Side-chain changes in a minibinder against a fungal exonuclease domain

A tryptophan on a beta strand marked the site, with acidic residues to one side and a largely hydrophobic surface to the other. It belonged to an exonuclease domain-containing protein from Agaricomycetidae, the target of a 64-residue minibinder. Every structure and outcome described here was predicted, and none was measured.

Target sequence: MATPAPLNFQLGPIVWVDCEMTGLDPKKDKLLEIAILITNGNLELVDDGLEFVIKADKSALENMDEWCTTQHGQSGLTRACLASPYTKDYVSNAVLQYIKKWVPEQRTGVLAGNSVHVDRTFLSAEMPEVVDWLHYRYV

Starting binder: MRRYSRLLAKLRLFLPILRAAAAKYPGIPPPFPDDDAFKRLTAMVSEASELFDEAEARIERERQ

In silico complex, binder last:
């Protein structure tokens, strides 16, 4: 099987995203983790995907509500965010370059995921270059 | 330690659910996003999301 090639508009590139945050208010809450899978329109993956835990300030993690504090504490995400070497700006650029590798034409890839409008709002606030690279429609 | 890497694994579990849902929406033709193709993609993703949420809720009940 030949190595997958980058996806053009005709192949229907879809950028699947899931994020974890400190809460649900994009004005005050921060991204903690991002995962990306890329498929064509037939849901065929281009590779194994991309994932980062994003370094978070201790204060942001301490200001989470009880539900988030419990969930992220139990999952180990809080500790992973404190220890992560990857800043938000580093992750934003790495994600952008990963998307450009597979979707080199601007405004071609469709952002998608479970309740992706929430994820997109956080991405617009913290990683606007990623959103600007993608199509304006999302699912 | 491995627990914090769960997000990509979670997203990967979404994909087989999407493919099962896509059987009801045969071949969403690119290029996206024209209105008809986009509406079908939206319907497919919505159904997959509901199925995924149901699966997660069942797993959580069984863990309790």
């Amino acid at each position: 099987m030949a190595t997958p090639a980058p996806l053009n508009f005709q192949l229907g590139p879809i950028v699947w995203v899931d994020c974890e945050m400190t809460g649900l208010d994009p004005k005050k809450d921060k991204l903690l983790e991002i995962a990306i899978l890329i498929t064509n329109g037939n849901l065929e993956l281009v590779d194994d995907g991309l994932e980062f835990v994003i370094k978070a300030d201790k204060s942001a993690l301490e200001n989470m509500d009880e539900w988030c504090t419990t969930q992220h504490g139990q999952s180990g995400l809080t500790r992973a965010c404190l220890a992560s070497p990857y800043t938000k700006d580093y992750v934003s650029n790495a994600v952008l370059q990963y998307i450009k590798k597979w979707v080199p034409e601007q405004r071609t890839g469709v952002l998608a995921g479970n309740s992706v409008h929430v994820d997109r709002t956080f991405l617009s606030a913290e990683m606007p270059e990623v959103v600007d690279w993608l199509h304006y429609r999302y699912v | 330690m491995r627990r914090y890497s769960r997000l990509l694994a979670k997203l990967r579990l979404f994909l087989p659910i999407l493919r099962a849902a896509a059987a009801k929406y045969p071949g969403i033709p690119p290029p996206f996003p024209d209105d008809d193709a986009f509406k079908r993609l939206t319907a497919m993703v919505s159904e997959a999301s509901e199925l995924f949420d149901e699966a997660e809720a069942r797993i959580e009940r069984e863990r309790q």

The binder's first helix lay across that tryptophan, W16, and the target's acidic D18, E20 and E33. A connecting loop passed target F9 and I14, and the second helix ran from target R137 to N114. Each mutant was made from, and compared with, the working design, the best one up to that point.

The first mutant combined Y4F and F38W. Y4, in the N-terminal loop, had rested on target V53 and A80, and F38, in the second helix, on target R137, Y138 and V139. The mutant was a better predicted binder and became the working design. F4 added target G76 and L77, while W38 exchanged Y138 for V110 and H135. The larger indole plausibly covered this patch more fully, though neither change was tested alone.

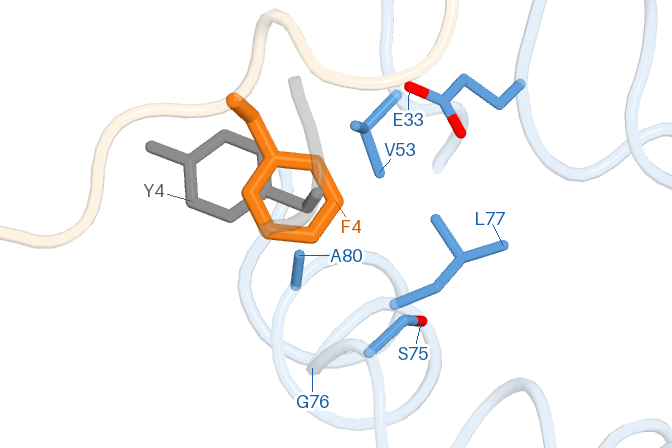
Y4F near target V53, G76, L77 and A80, with the old binder overlaid on the new pose, the old side chain gray, the new one orange and target residues blue. Each close-up shows one of several predicted models, with close polar atoms joined by dashes; the discussion ignores those that don't recur across predictions.

F4M, F14Q and F32M replaced three phenylalanines, which had touched, respectively, the target patch around L77, target W16 and N114, and target F9, V110 and H135. This mutant ranked worse and was set aside. M4 made no lasting contact, Q14 only grazed N114, and M32 only grazed F9 and H135. Taking an aromatic ring away from W16 was one likely cost.

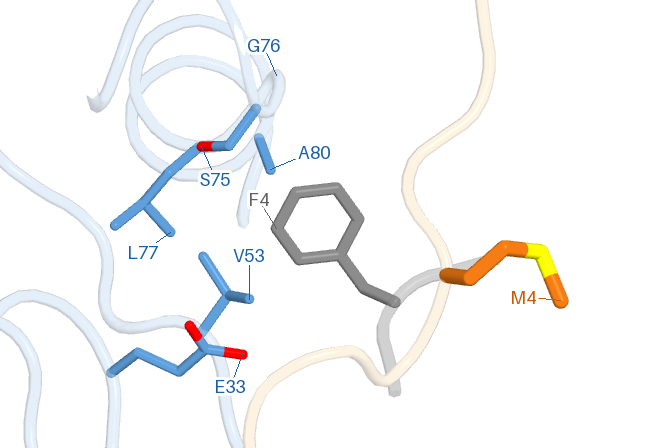
F4M with target V53, L77 and A80.

In the second helix, D35E and S49D changed a salt-bridge partner of target R137 and a serine hydrogen-bonded to target N114. The pair was predicted to impair binding. Both interactions survived, and D49 added a hydrogen bond to the backbone of target S115, so the contacts did not explain the result.

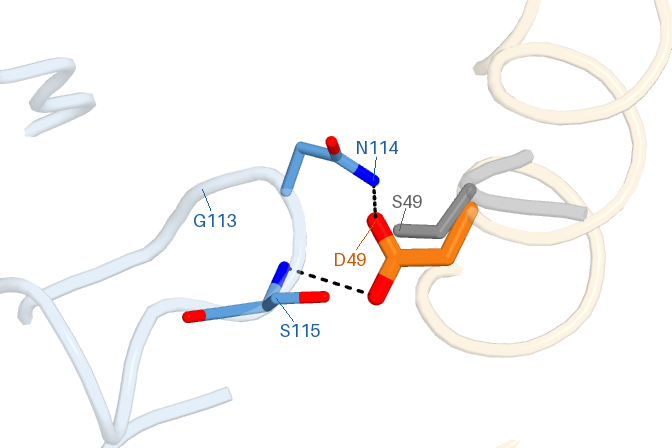
S49D beside target G113, N114 and S115.

R19F, W38D and L41V came next. R19 had hydrogen-bonded to the backbone of target L43, W38 had covered the patch around target R137, and L41 had leaned on target V139. The mutant was far less likely to bind, by the model, and could not be placed reliably on the target. Putting a small charged group where the indole had been may have undone the packing, although R19's hydrogen-bonding group was removed too.

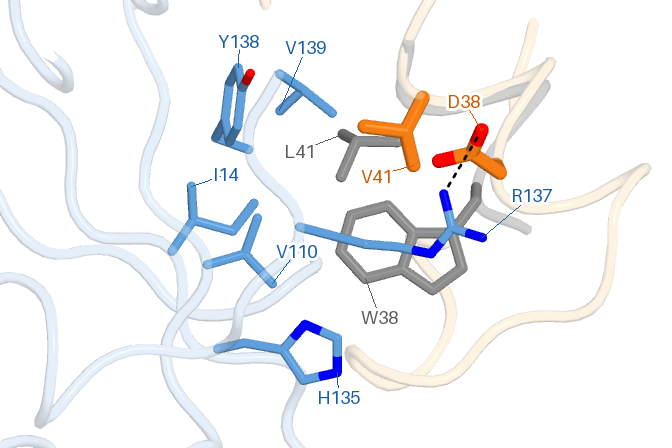
W38D and L41V with target V110, H135, R137 and V139.

Another mutant joined L7H to R19M and W38V. Besides the contacts with target L43 and the R137 patch, this involved a leucine nestled among target D18, E20, E33 and A35. It was a much poorer predicted binder, again without a dependable binding geometry. The shared loss of R19 and W38 suggested that at least one of them mattered.

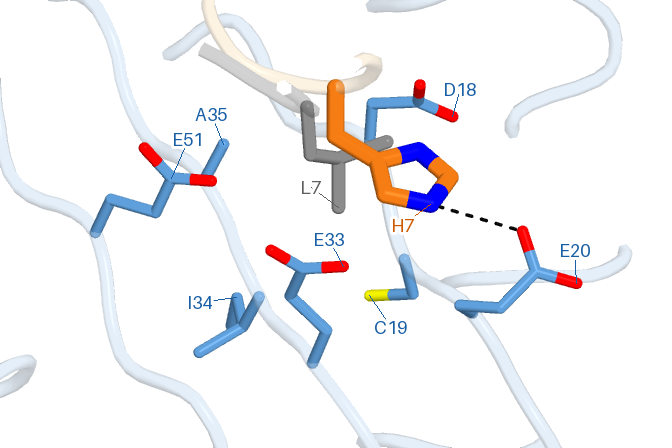
L7H with target D18, E20, E33 and E51.

R6T and L11W altered the first helix, where R6 had paired with target E20 and L11 had fitted against target W16, V17, A35, I36 and L37. The mutant ranked far worse. T6 lost the salt bridge, W11 left A35 and I36 for D18 and G113, and binder F4 lost most of its packing. The indole was probably too large for the leucine's seat, though the missing charge may also have counted.

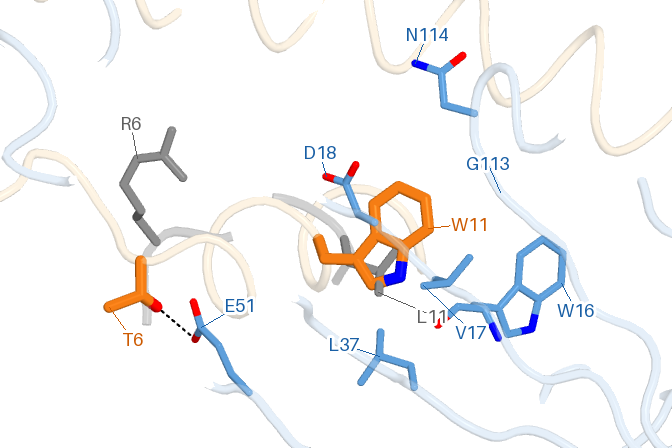
L11W and R6T with target W16, D18, L37 and E51.

A22K and T42E lengthened two residues that had only brushed target L43 and V139, respectively. The changes were predicted to improve binding, and both were kept. K22 now lay against L43 and E42 against V139, while the binder's connecting loop gained contacts with target I14 and G41. The methylene groups of these long side chains may have supplied packing while their charges stayed solvated.

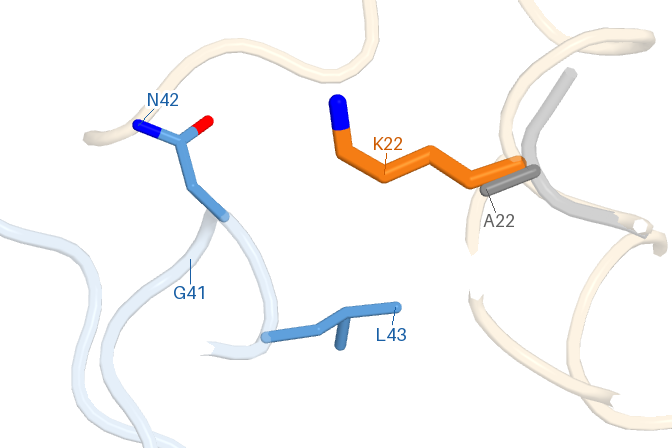
A22K beside target G41, N42 and L43.

R12E, S49N and D53N followed. R12 had touched target L37 and held target D48 by a salt bridge and a backbone hydrogen bond, while S49 and D53 had met target N114. This mutant was predicted to bind far worse. Both asparagines hydrogen-bonded to N114, but E12 scarcely reached L37 or D48. Charge reversal beside an aspartate was the most evident liability.

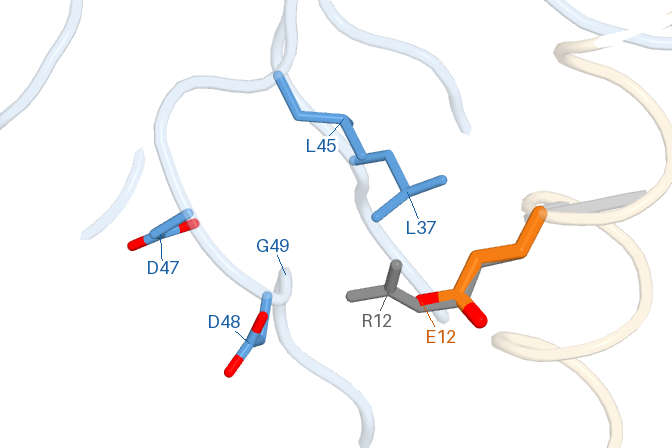
R12E near target L37 and D48.

M1V changed a residue with no stable contact, and L7R the leucine that sat by the target's acidic cluster with its backbone hydrogen-bonded to target E51. Together they gave a poorer predicted binder. R7 formed salt bridges with target D18 and E20 but lost the E51 bond and the packing on target I34 and A35. In this setting, the new charge pairs apparently did not cover the losses.

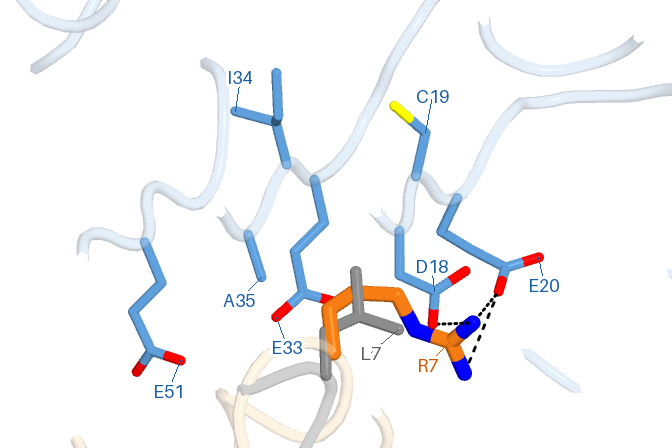
L7R among target D18, E20, E33 and E51.

P31D and S49Q replaced a loop proline lying on target F9 and Q10 and the serine against target N114. Predicted binding was greatly impaired. Q49 still met N114, but D31 barely reached its neighbours, and binder F32 lost target G12 and I14. The proline may have both shaped the loop and offered F9 a nonpolar surface.

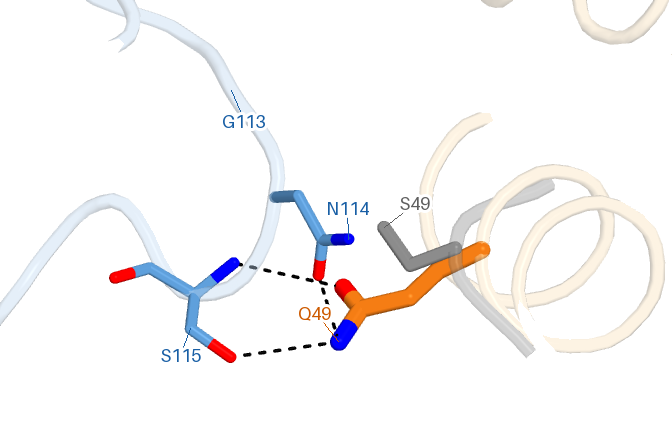
S49Q beside target G113, N114 and S115.

L7N and P31S revisited the leucine at the target's acidic cluster and the proline on target F9. The mutant ranked worse. N7 hydrogen-bonded to target D18 but kept packing only on E33, the backbone bonds from binder positions 7 and 8 to target E51 disappeared, and S31 hardly touched F9. Either polar replacement could have loosened the fit.

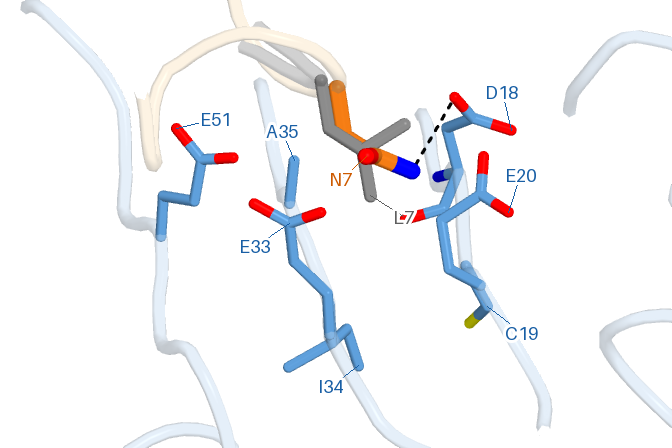
L7N among target D18, E33 and E51.

F4G, P29M and F32P all fell in loops. F4 had touched target V53, G76, L77 and A80, P29 had no stable partner, and F32 had touched target G12 and I14. The mutant was more likely to bind, by the model, and became the working design. G4 and P32 made no lasting contact, and M29 only skimmed target Q10. However, binder P30 took over G12 and I14, and E42 gained a salt bridge with target R137. The benefit may thus have been indirect, and neither phenylalanine was indispensable.

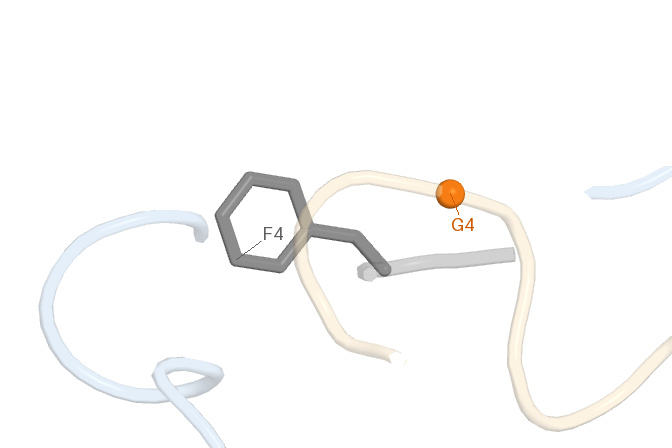
F4G, with the old binder overlaid on the new pose and no target residue near enough to draw.

S5D, R19Q and S49N changed a serine just touching target E51, the arginine bonded to the backbone of target L43, and the serine on target N114. The result was a far poorer predicted binder. D5 brought a negative charge close to E51, Q19 bonded to the backbone of target N42 instead, and N49 to that of target G113. Repulsion and the displaced hydrogen bond were both plausible causes.

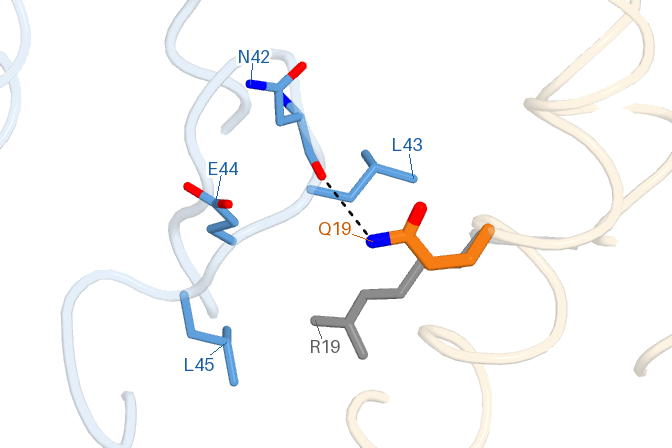
R19Q beside target N42, L43 and E44.

L7R was then combined with K10R and I28L. L7 had still packed by the acidic cluster, K10 had paired with target D18, and I28 had no steady partner. This mutant was predicted to bind better, and all three changes were carried forward. R7 bridged to target D18 and E20, this time keeping its backbone bond to target E51, and R10 packed against D18 as well as pairing with it. The retained bond or the second arginine might explain the contrast with the earlier L7R mutant, but the companion changes and the working design also differed.

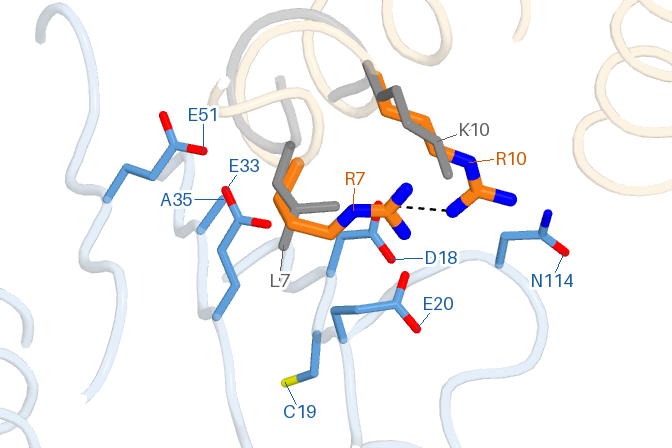
L7R and K10R with target D18, E20, E33 and E51.

M44I, S49N and D53N lay in the second helix, where M44 had no stable contact and the other two had met target N114. The mutant ranked worse. I44 remained unengaged and both asparagines hydrogen-bonded to N114, but binder R3 lost a salt bridge with target E33, and P30 lost target I14 and G41. These distant losses may have outweighed the local gains.

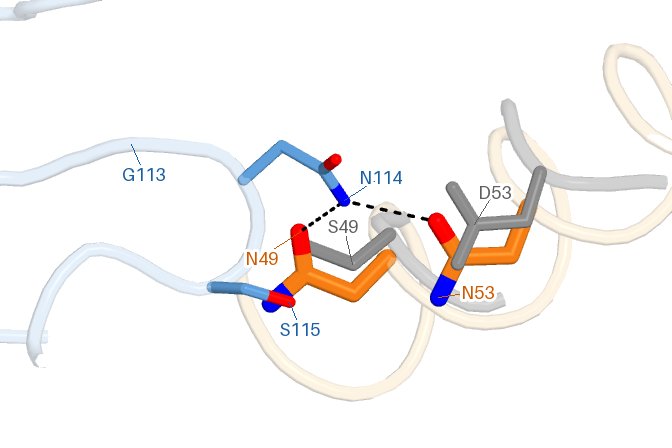
S49N and D53N beside target G113, N114 and S115.

M1V, R12E and F14L were tried together. M1 had grazed target G76, R12 had bonded to the backbone of target D48, and F14 had covered target W16, G113 and N114. The mutant was less likely to bind, by the model. V1 made no steady contact, E12 barely met L37 and D48, and L14 kept only a light touch on N114. This agreed with the earlier hints that position 12 disfavored an acid and position 14 favored a ring.

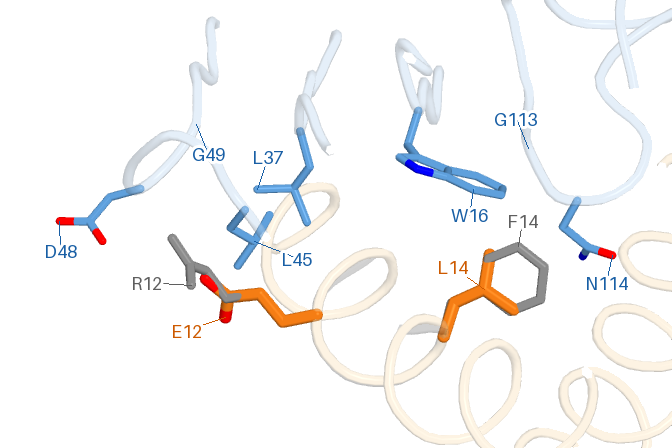
F14L and R12E with target W16, L37, D48 and N114.

R2T, R3S and L18Y involved a free arginine, an arginine that paired with target E33 and lay along target S75 to L77, and a leucine on target W16. They were predicted to impair binding severely. T2 stayed free, and S3 lost the salt bridge and most of the packing. Y18 still touched W16, but binder F14 no longer did. The lost charge pair and crowding at the tryptophan could both have contributed.

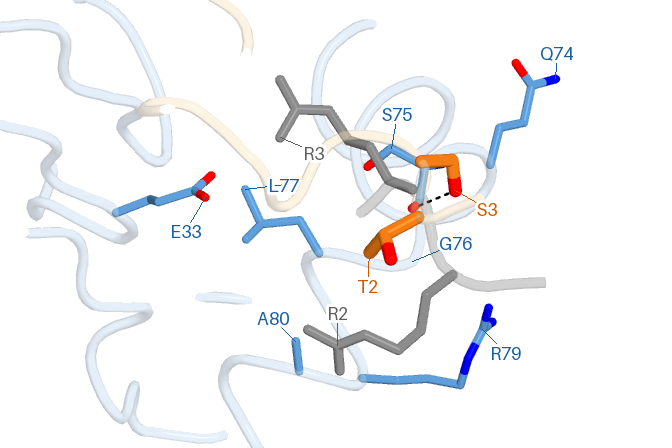
R3S and R2T near target E33, S75, G76 and L77.

R12E and W38L changed the arginine at target D48 and the tryptophan spanning target V110, H135, R137 and V139. This mutant ranked far worse. E12 again made only glancing contact, and L38 kept V110 and R137 but lost H135 and V139. Leucine seemed too small for the patch, though its effect could not be separated from the charge reversal.

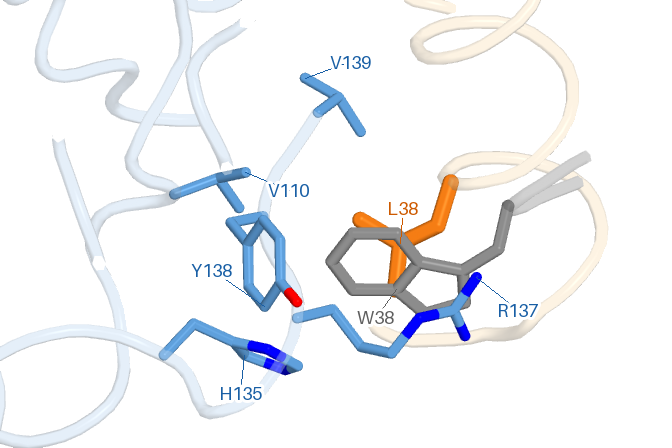
W38L with target V110, H135, R137 and V139.

The best design overall was the one that introduced L7R, K10R and I28L, and it also carried Y4G, A22K, P29M, F32P, F38W and T42E relative to the start. It was a far better predicted binder than the starting design, and its interface was modelled with confidence.

Final binder: MRRGSRRLARLRLFLPILRAAKAKYPGLMPPPPDDDAWKRLEAMVSEASELFDEAEARIERERQ

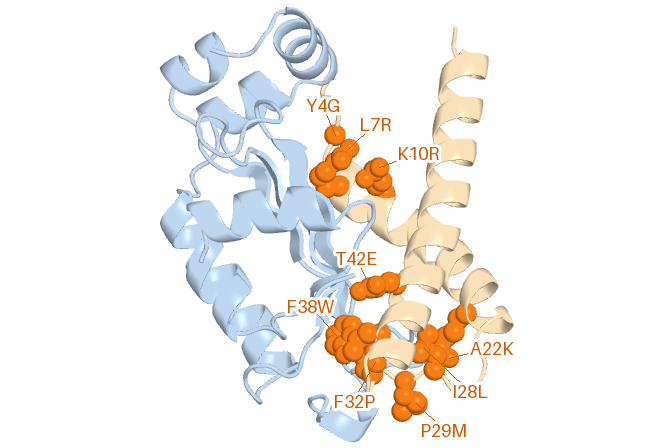
The final complex, with the target pale blue, the binder pale orange and side chains that differ from the start as orange spheres.

Taken together, the predictions favored a binder that met the target's acidic residues with positive charge: R3 at E33, R7 and R10 at D18 and E20, and R12 beside D48. Arginine at position 7 was favored only in a design that kept the backbone bonds from both positions 7 and 8 to target E51. Around target W16 they favored closely fitting hydrophobic side chains, namely binder L11, F14, L18 and V45. Binder R19 and K22 provided long side chains at target L43, and P30 and P31 supplied the loop's packing. In the second helix, the preferred arrangement was a large aromatic at position 38, flanked by the acids D35 and E42 pairing with target R137.

Because changes always came in groups, the features to avoid remained inferences. The predictions disfavored acids at binder positions 5 and 12, bulkier rings at 11 and 18, and the loss of R3, F14, R19, P31 or W38. Every mutant that replaced S49 also ranked worse, even those that added hydrogen bonds to the target.